User: My target is a cystatin domain-containing protein from Mortierellaceae: MSSPGGIGKPKPIDKNHPLTKSDPDLKRILHQLSSQIQSAYIRAASIADSSPTFTPVSYATQVVAGTNYYVKLRVTQHGWNGQNCGGGKHDGKEYCHIKIFYQPWTNTTELTGISVRKTKNDPFEYDMPAP

My starting antibody Fv is: VH: QVQLVQSGAEVKKPGSSVKVSCKASGYSFSLSSASWVRQAPGQGLEYLGIINILSGYLNYNEKFKGRVTITADKSTSTAYMELSSLRSEDTAVYYCARQELILSPRSEDKMVWGQGTMVTVSS VL: DVVMTQSPLSLPVTLGQPASISCRSSQSLVDNRGDSQLYWFQQRPGQSPRRLIYKASIRDSGVPDRFSGSGSGTDFTLKISRVEAEDVGVYYCMQVLQPPLTFGQGTKLEIK

Where do they meet?

Model: All structures and binding effects here are computed rather than measured. Numbering is sequential along each chain.

Both antibody chains gather around the target's Pro104–Trp105–Thr106 loop and its flanking strands. Heavy-chain CDR-H3 pairs backbones with target Asn107 and Thr109 and reaches a neighbouring helix, while light-chain CDR-L1 covers target Val64, Phe101 and Glu110.

User: Would heavy-chain S33R be considered an affinity-maturing replacement?

Model: No, it sharply erodes predicted affinity. This CDR-H1 serine only grazes target Pro104 and Asn107, and the arginine variant cannot be placed reliably. A long, charged side chain probably lacks room here.

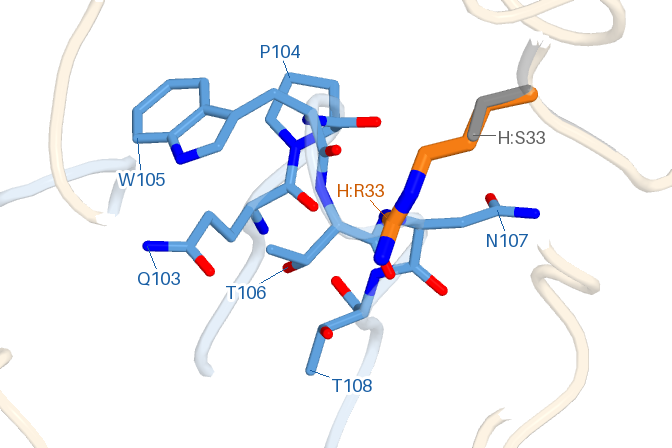
Heavy-chain S33R is overlaid on the parent pose, with the old side chain gray, the new one orange and target Gln103 through Thr108 blue. These views use one predicted model apiece and draw its polar contacts as dashes; the text follows the consensus of the predictions, so the two can differ.

User: Up, down, or flat: binding after heavy-chain Y57W?

Model: Down, by prediction. The CDR-H2 tyrosine rests against target Pro104 and Trp105. Tryptophan's larger ring may fit less well, though its modelled placement is uncertain.

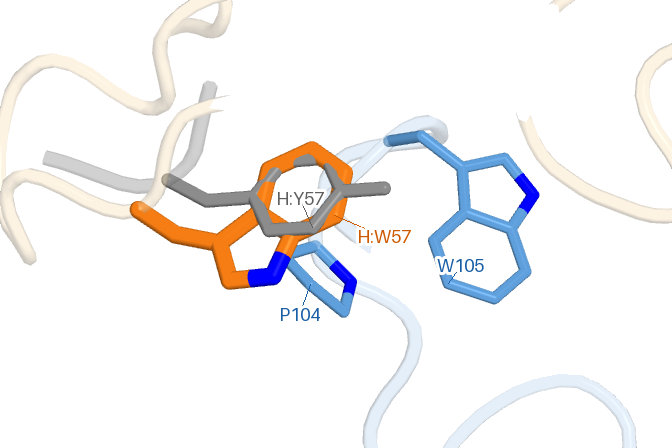
Heavy-chain Y57W is shown beside target Pro104 and Trp105.

User: Consider heavy-chain Q99F + light-chain P99I. Does the pair raise, lower, or preserve binding?

Model: It greatly lowers predicted binding. Heavy-chain Gln99 in CDR-H3 contacts target Thr106 and hydrogen-bonds through its backbone to Asn107. Light-chain Pro99 in CDR-L3 lies against target Trp105. The variant has no dependable structure, and either replacement could be responsible.

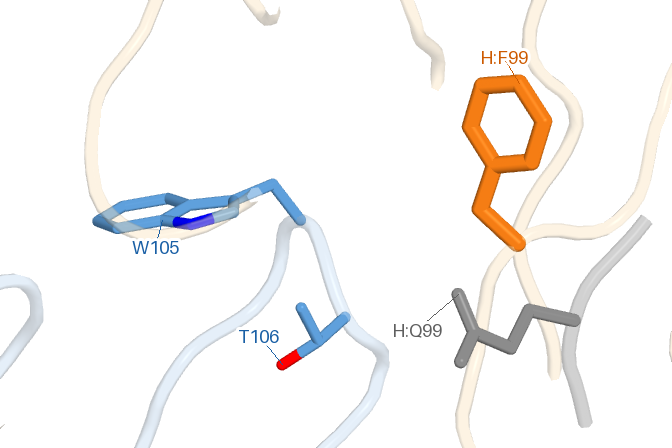
Heavy-chain Q99F is overlaid on the parent pose near target Trp105 and Thr106.

User: Does heavy-chain L101F strengthen or weaken the complex?

Model: It is predicted to weaken it. This CDR-H3 leucine nestles against target Asn107. Phenylalanine's contacts are unresolved, but a rigid ring may suit that spot poorly.

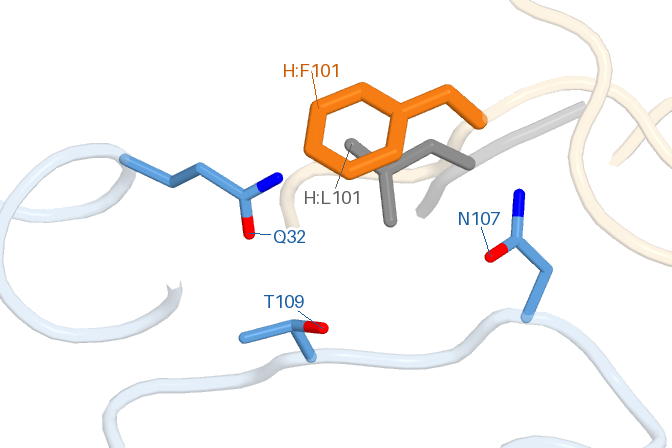
Heavy-chain L101F appears with target Gln32, Asn107 and Thr109.

User: Is heavy-chain L54Q something I'd regret ordering, binding-wise?

Model: No, it improves predicted binding. At this CDR-H2 position, glutamine keeps leucine's contact with target Arg28 and adds a hydrogen bond to target Gln32. An amide plausibly suits this polar helix face better. The variant becomes the parent sequence.

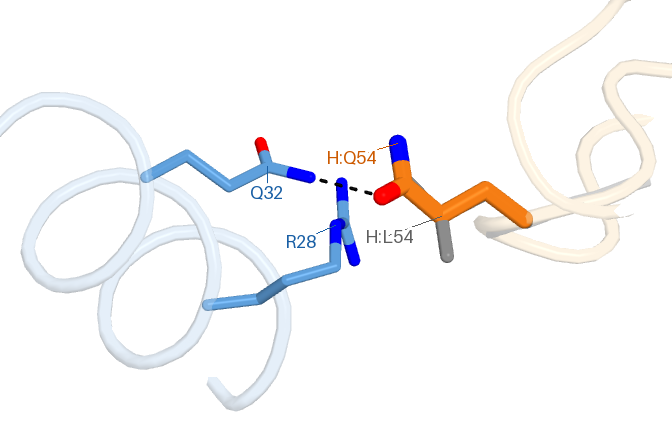
Heavy-chain L54Q is shown beside target Arg28 and Gln32.

User: Would heavy-chain I102R count as affinity-maturing?

Model: No, predicted affinity stays about flat, so the parent sequence stands. Both residues pair this CDR-H3 backbone with target Asn107 and Thr109. Arginine adds a hydrogen bond to target Thr108, and heavy-chain Leu103 gains contact with target Gln32, but light-chain Gln37 loses its bond to target Gln103. These shifts may cancel.

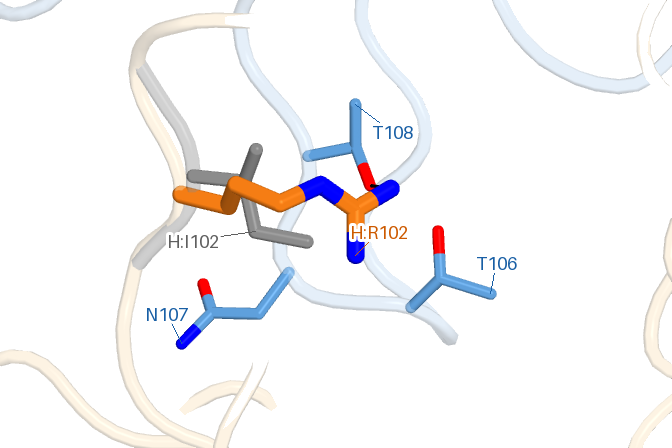
Heavy-chain I102R appears with target Thr106, Asn107 and Thr108.

User: Up, down, or flat after light-chain R33L?

Model: Predicted binding goes far down. This CDR-L1 arginine lies along target Phe101 and Thr112 and forms a salt bridge with Glu110. The variant has no reliable placement, and leucine cannot pair with that charge, which likely contributes.

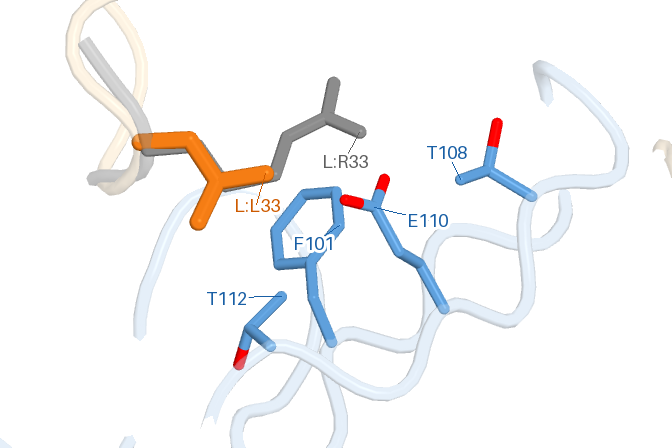
Light-chain R33L is overlaid on the parent pose near target Phe101, Glu110 and Thr112.

User: Consider heavy-chain L101H. Does it raise, lower, or preserve binding?

Model: It lowers computed binding. Histidine touches target Asn107 as leucine does, heavy-chain Gln54 gains a hydrogen bond to target Arg28, and light-chain Leu101 gains contact with target Trp105. The contacts don't explain the decline.

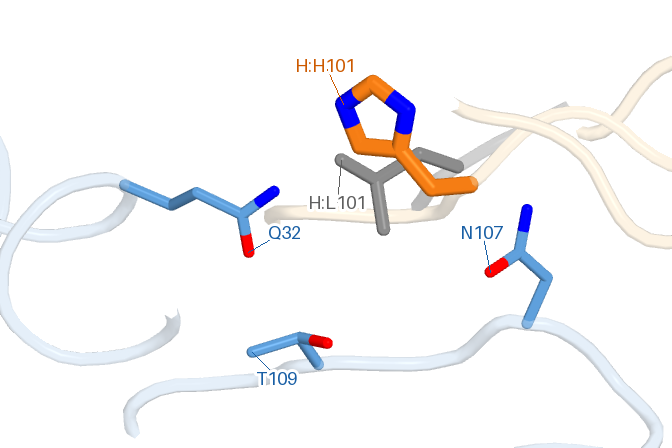
Heavy-chain L101H appears with target Gln32, Asn107 and Thr109.

User: Does heavy-chain S32Y strengthen or weaken the complex?

Model: It weakens the modelled complex severely. This CDR-H1 serine just brushes target Asn107. Tyrosine may crowd the loop, although there is no trustworthy structure to confirm that.

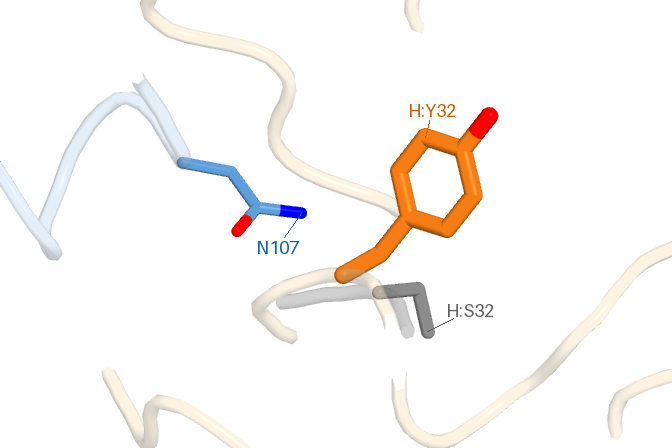
Heavy-chain S32Y is overlaid on the parent pose near target Asn107.

User: Would I regret ordering heavy-chain A34I + I53L?

Model: No, predicted binding improves, and both enter the parent sequence. Neither position, in CDR-H1 and CDR-H2 respectively, touches the target consistently before or after. However, heavy-chain Gln54 gains hydrogen bonds to target Arg28 and Asn107. Altered packing may reposition the loops, but this trial cannot separate the two replacements.

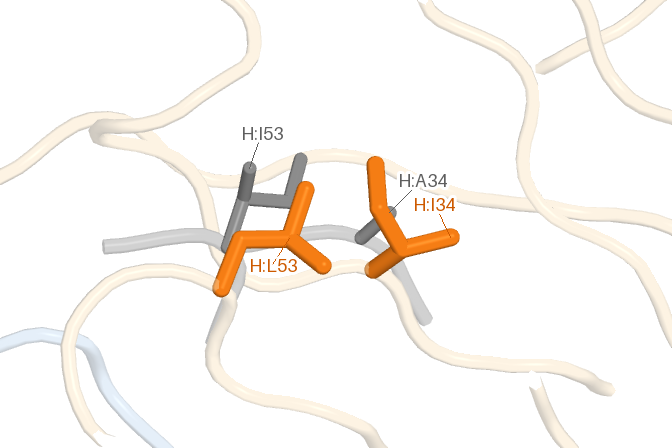
Heavy-chain A34I + I53L is shown with no target residue close enough to draw.

User: Would light-chain N32S be an affinity-maturing change?

Model: Yes, it is predicted to mature affinity, and it joins the parent sequence. Serine keeps this CDR-L1 position's contact with target Val64 and hydrogen bond to Asn68, but gives up Phe101. Light-chain Asp31 now meets that ring, and the light-chain Leu97 backbone bonds to target Gln103. The smaller side chain may let its neighbours settle closer.

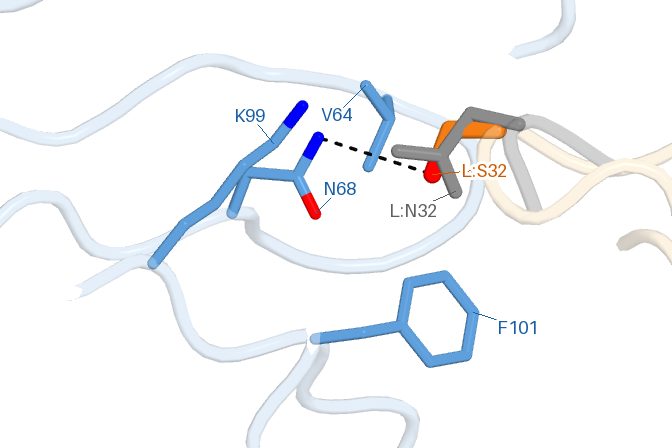
Light-chain N32S appears with target Val64, Asn68, Lys99 and Phe101.

User: Up, down, or flat: heavy-chain S33R on this parent sequence?

Model: Far down, by prediction. The serine now sits against target Asn107, and arginine again yields no dependable arrangement, consistent with a tight space.

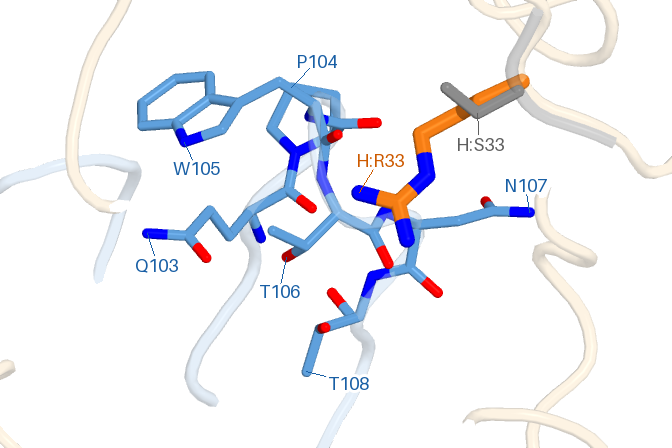
Heavy-chain S33R is overlaid on the parent pose near target Gln103 through Thr108.

User: Consider heavy-chain L103I + light-chain S32N. Is binding raised, lowered, or preserved?

Model: Predicted binding is lowered. In CDR-H3, isoleucine retains leucine's contacts with target Gln32 and Thr109 and its backbone bond to Gln36, and adds contact with Leu33. Light-chain Asn32 regains target Phe101 while light-chain Asp31 loses it. Undoing the favorable serine could explain the decline, so isoleucine's own effect is unclear.

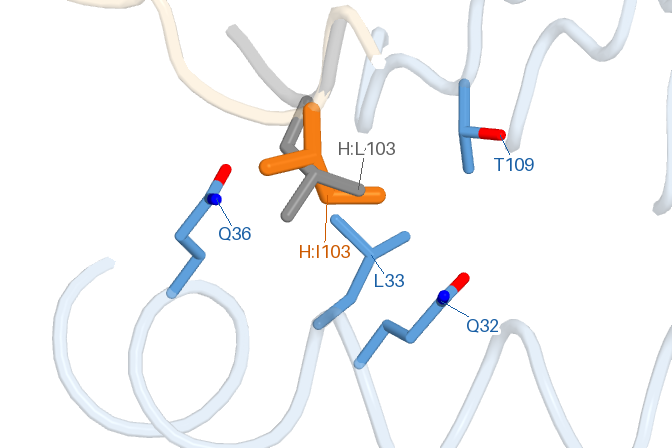
Heavy-chain L103I appears with target Gln32, Leu33, Gln36 and Thr109.

User: Does light-chain S32K strengthen or weaken the complex?

Model: It is expected to weaken it. Lysine still touches target Val64 but lacks serine's hydrogen bond to Asn68, and light-chain Asp31 loses target Phe101. With serine ahead of both asparagine and lysine, this position seems to prefer something small and polar.

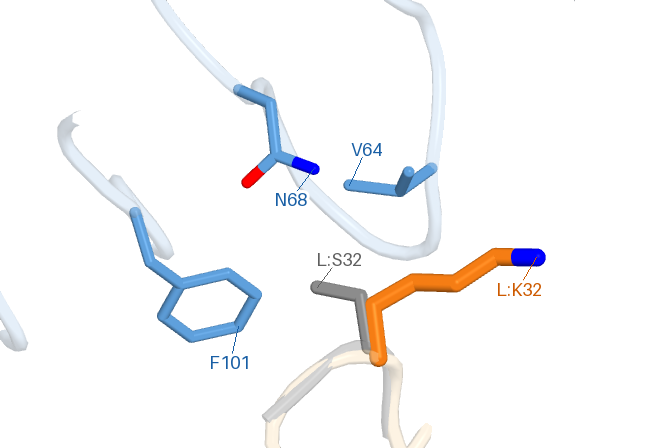
Light-chain S32K is shown beside target Val64, Asn68 and Phe101.

User: Is light-chain Q98E something I'd regret ordering?

Model: Not really; predicted binding is essentially unchanged, and the parent sequence keeps glutamine. This CDR-L3 residue skims target Met1 and Trp105, while glutamate skims Ser2 and Trp105. Such marginal contact probably makes the charge unimportant.

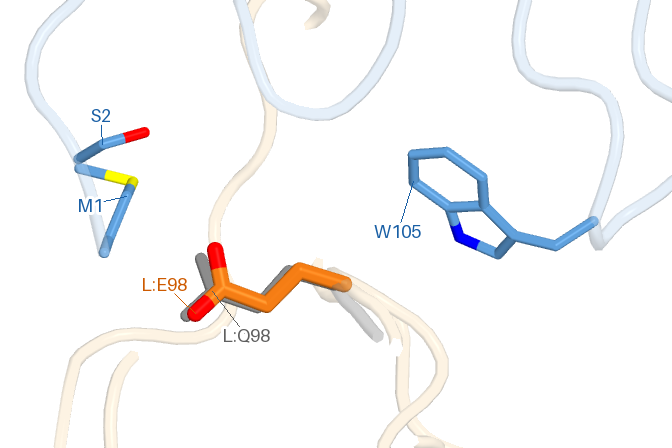
Light-chain Q98E appears with target Met1, Ser2 and Trp105.

User: Would light-chain R33I + Y39N mature affinity?

Model: No, predicted affinity erodes steeply, and the variant's placement is uncertain. The pair removes the arginine that engages target Phe101, Glu110 and Thr112, plus a CDR-L1 tyrosine that lightly touches target Thr106. Given light-chain R33L, the missing salt bridge is a plausible cause, but Y39N may contribute.

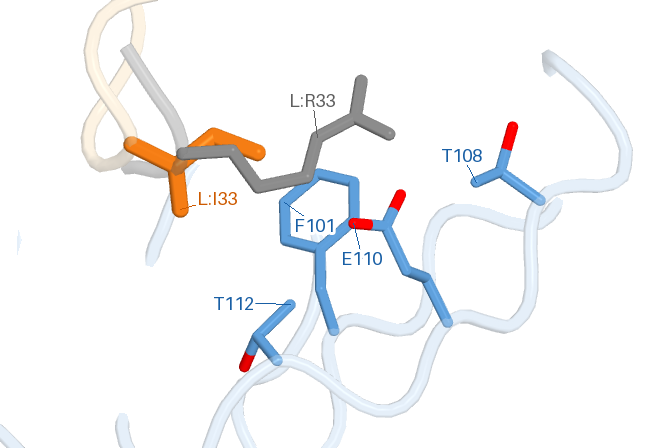
Light-chain R33I is overlaid on the parent pose near target Phe101, Glu110 and Thr112.

User: Which variant ranks highest overall?

Model: The one carrying heavy-chain A34I + I53L + L54Q and light-chain N32S: VH: QVQLVQSGAEVKKPGSSVKVSCKASGYSFSLSSISWVRQAPGQGLEYLGIINLQSGYLNYNEKFKGRVTITADKSTSTAYMELSSLRSEDTAVYYCARQELILSPRSEDKMVWGQGTMVTVSS VL: DVVMTQSPLSLPVTLGQPASISCRSSQSLVDSRGDSQLYWFQQRPGQSPRRLIYKASIRDSGVPDRFSGSGSGTDFTLKISRVEAEDVGVYYCMQVLQPPLTFGQGTKLEIK

Its predicted binding is far better than the starting antibody's, and its interface is modelled with confidence.

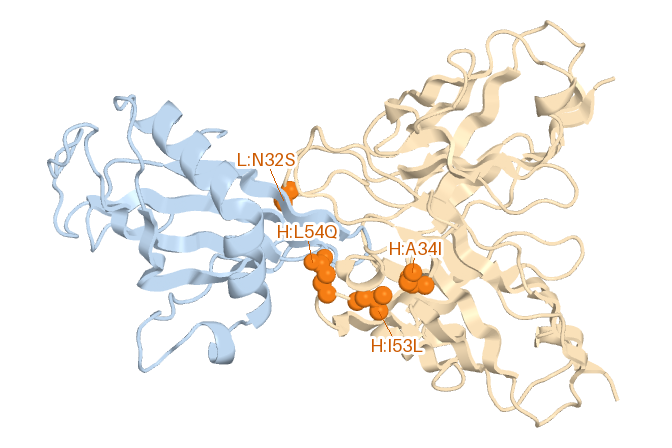
The whole final complex shows the target in pale blue, the antibody in pale orange and side chains that differ from the start as orange spheres.

User: What does this target want from a binder?

Model: The predictions favor enclosing target Trp105 with nonpolar and aromatic side chains: heavy-chain Ile50 and Tyr57, and light-chain Pro99 and Leu101. Target Asn107 takes hydrogen bonds from heavy-chain Asn52, Gln54 and the CDR-H3 backbone, whose strand pairing accommodates isoleucine or arginine at position 102.

On the heavy chain, they favor a polar amide at 54 facing the target helix, leucine over the rings tried at 101, and Ile34 with Leu53 as a pair. On the light chain, they favor a small hydrogen-bonding serine at 32 for target Asn68, and a positively charged arginine at 33 for target Glu110.

They argue against bulky residues at heavy-chain 32 and 33, tryptophan at heavy-chain 57, the heavy-chain Q99F + light-chain P99I combination, and a hydrophobic replacement for light-chain Arg33.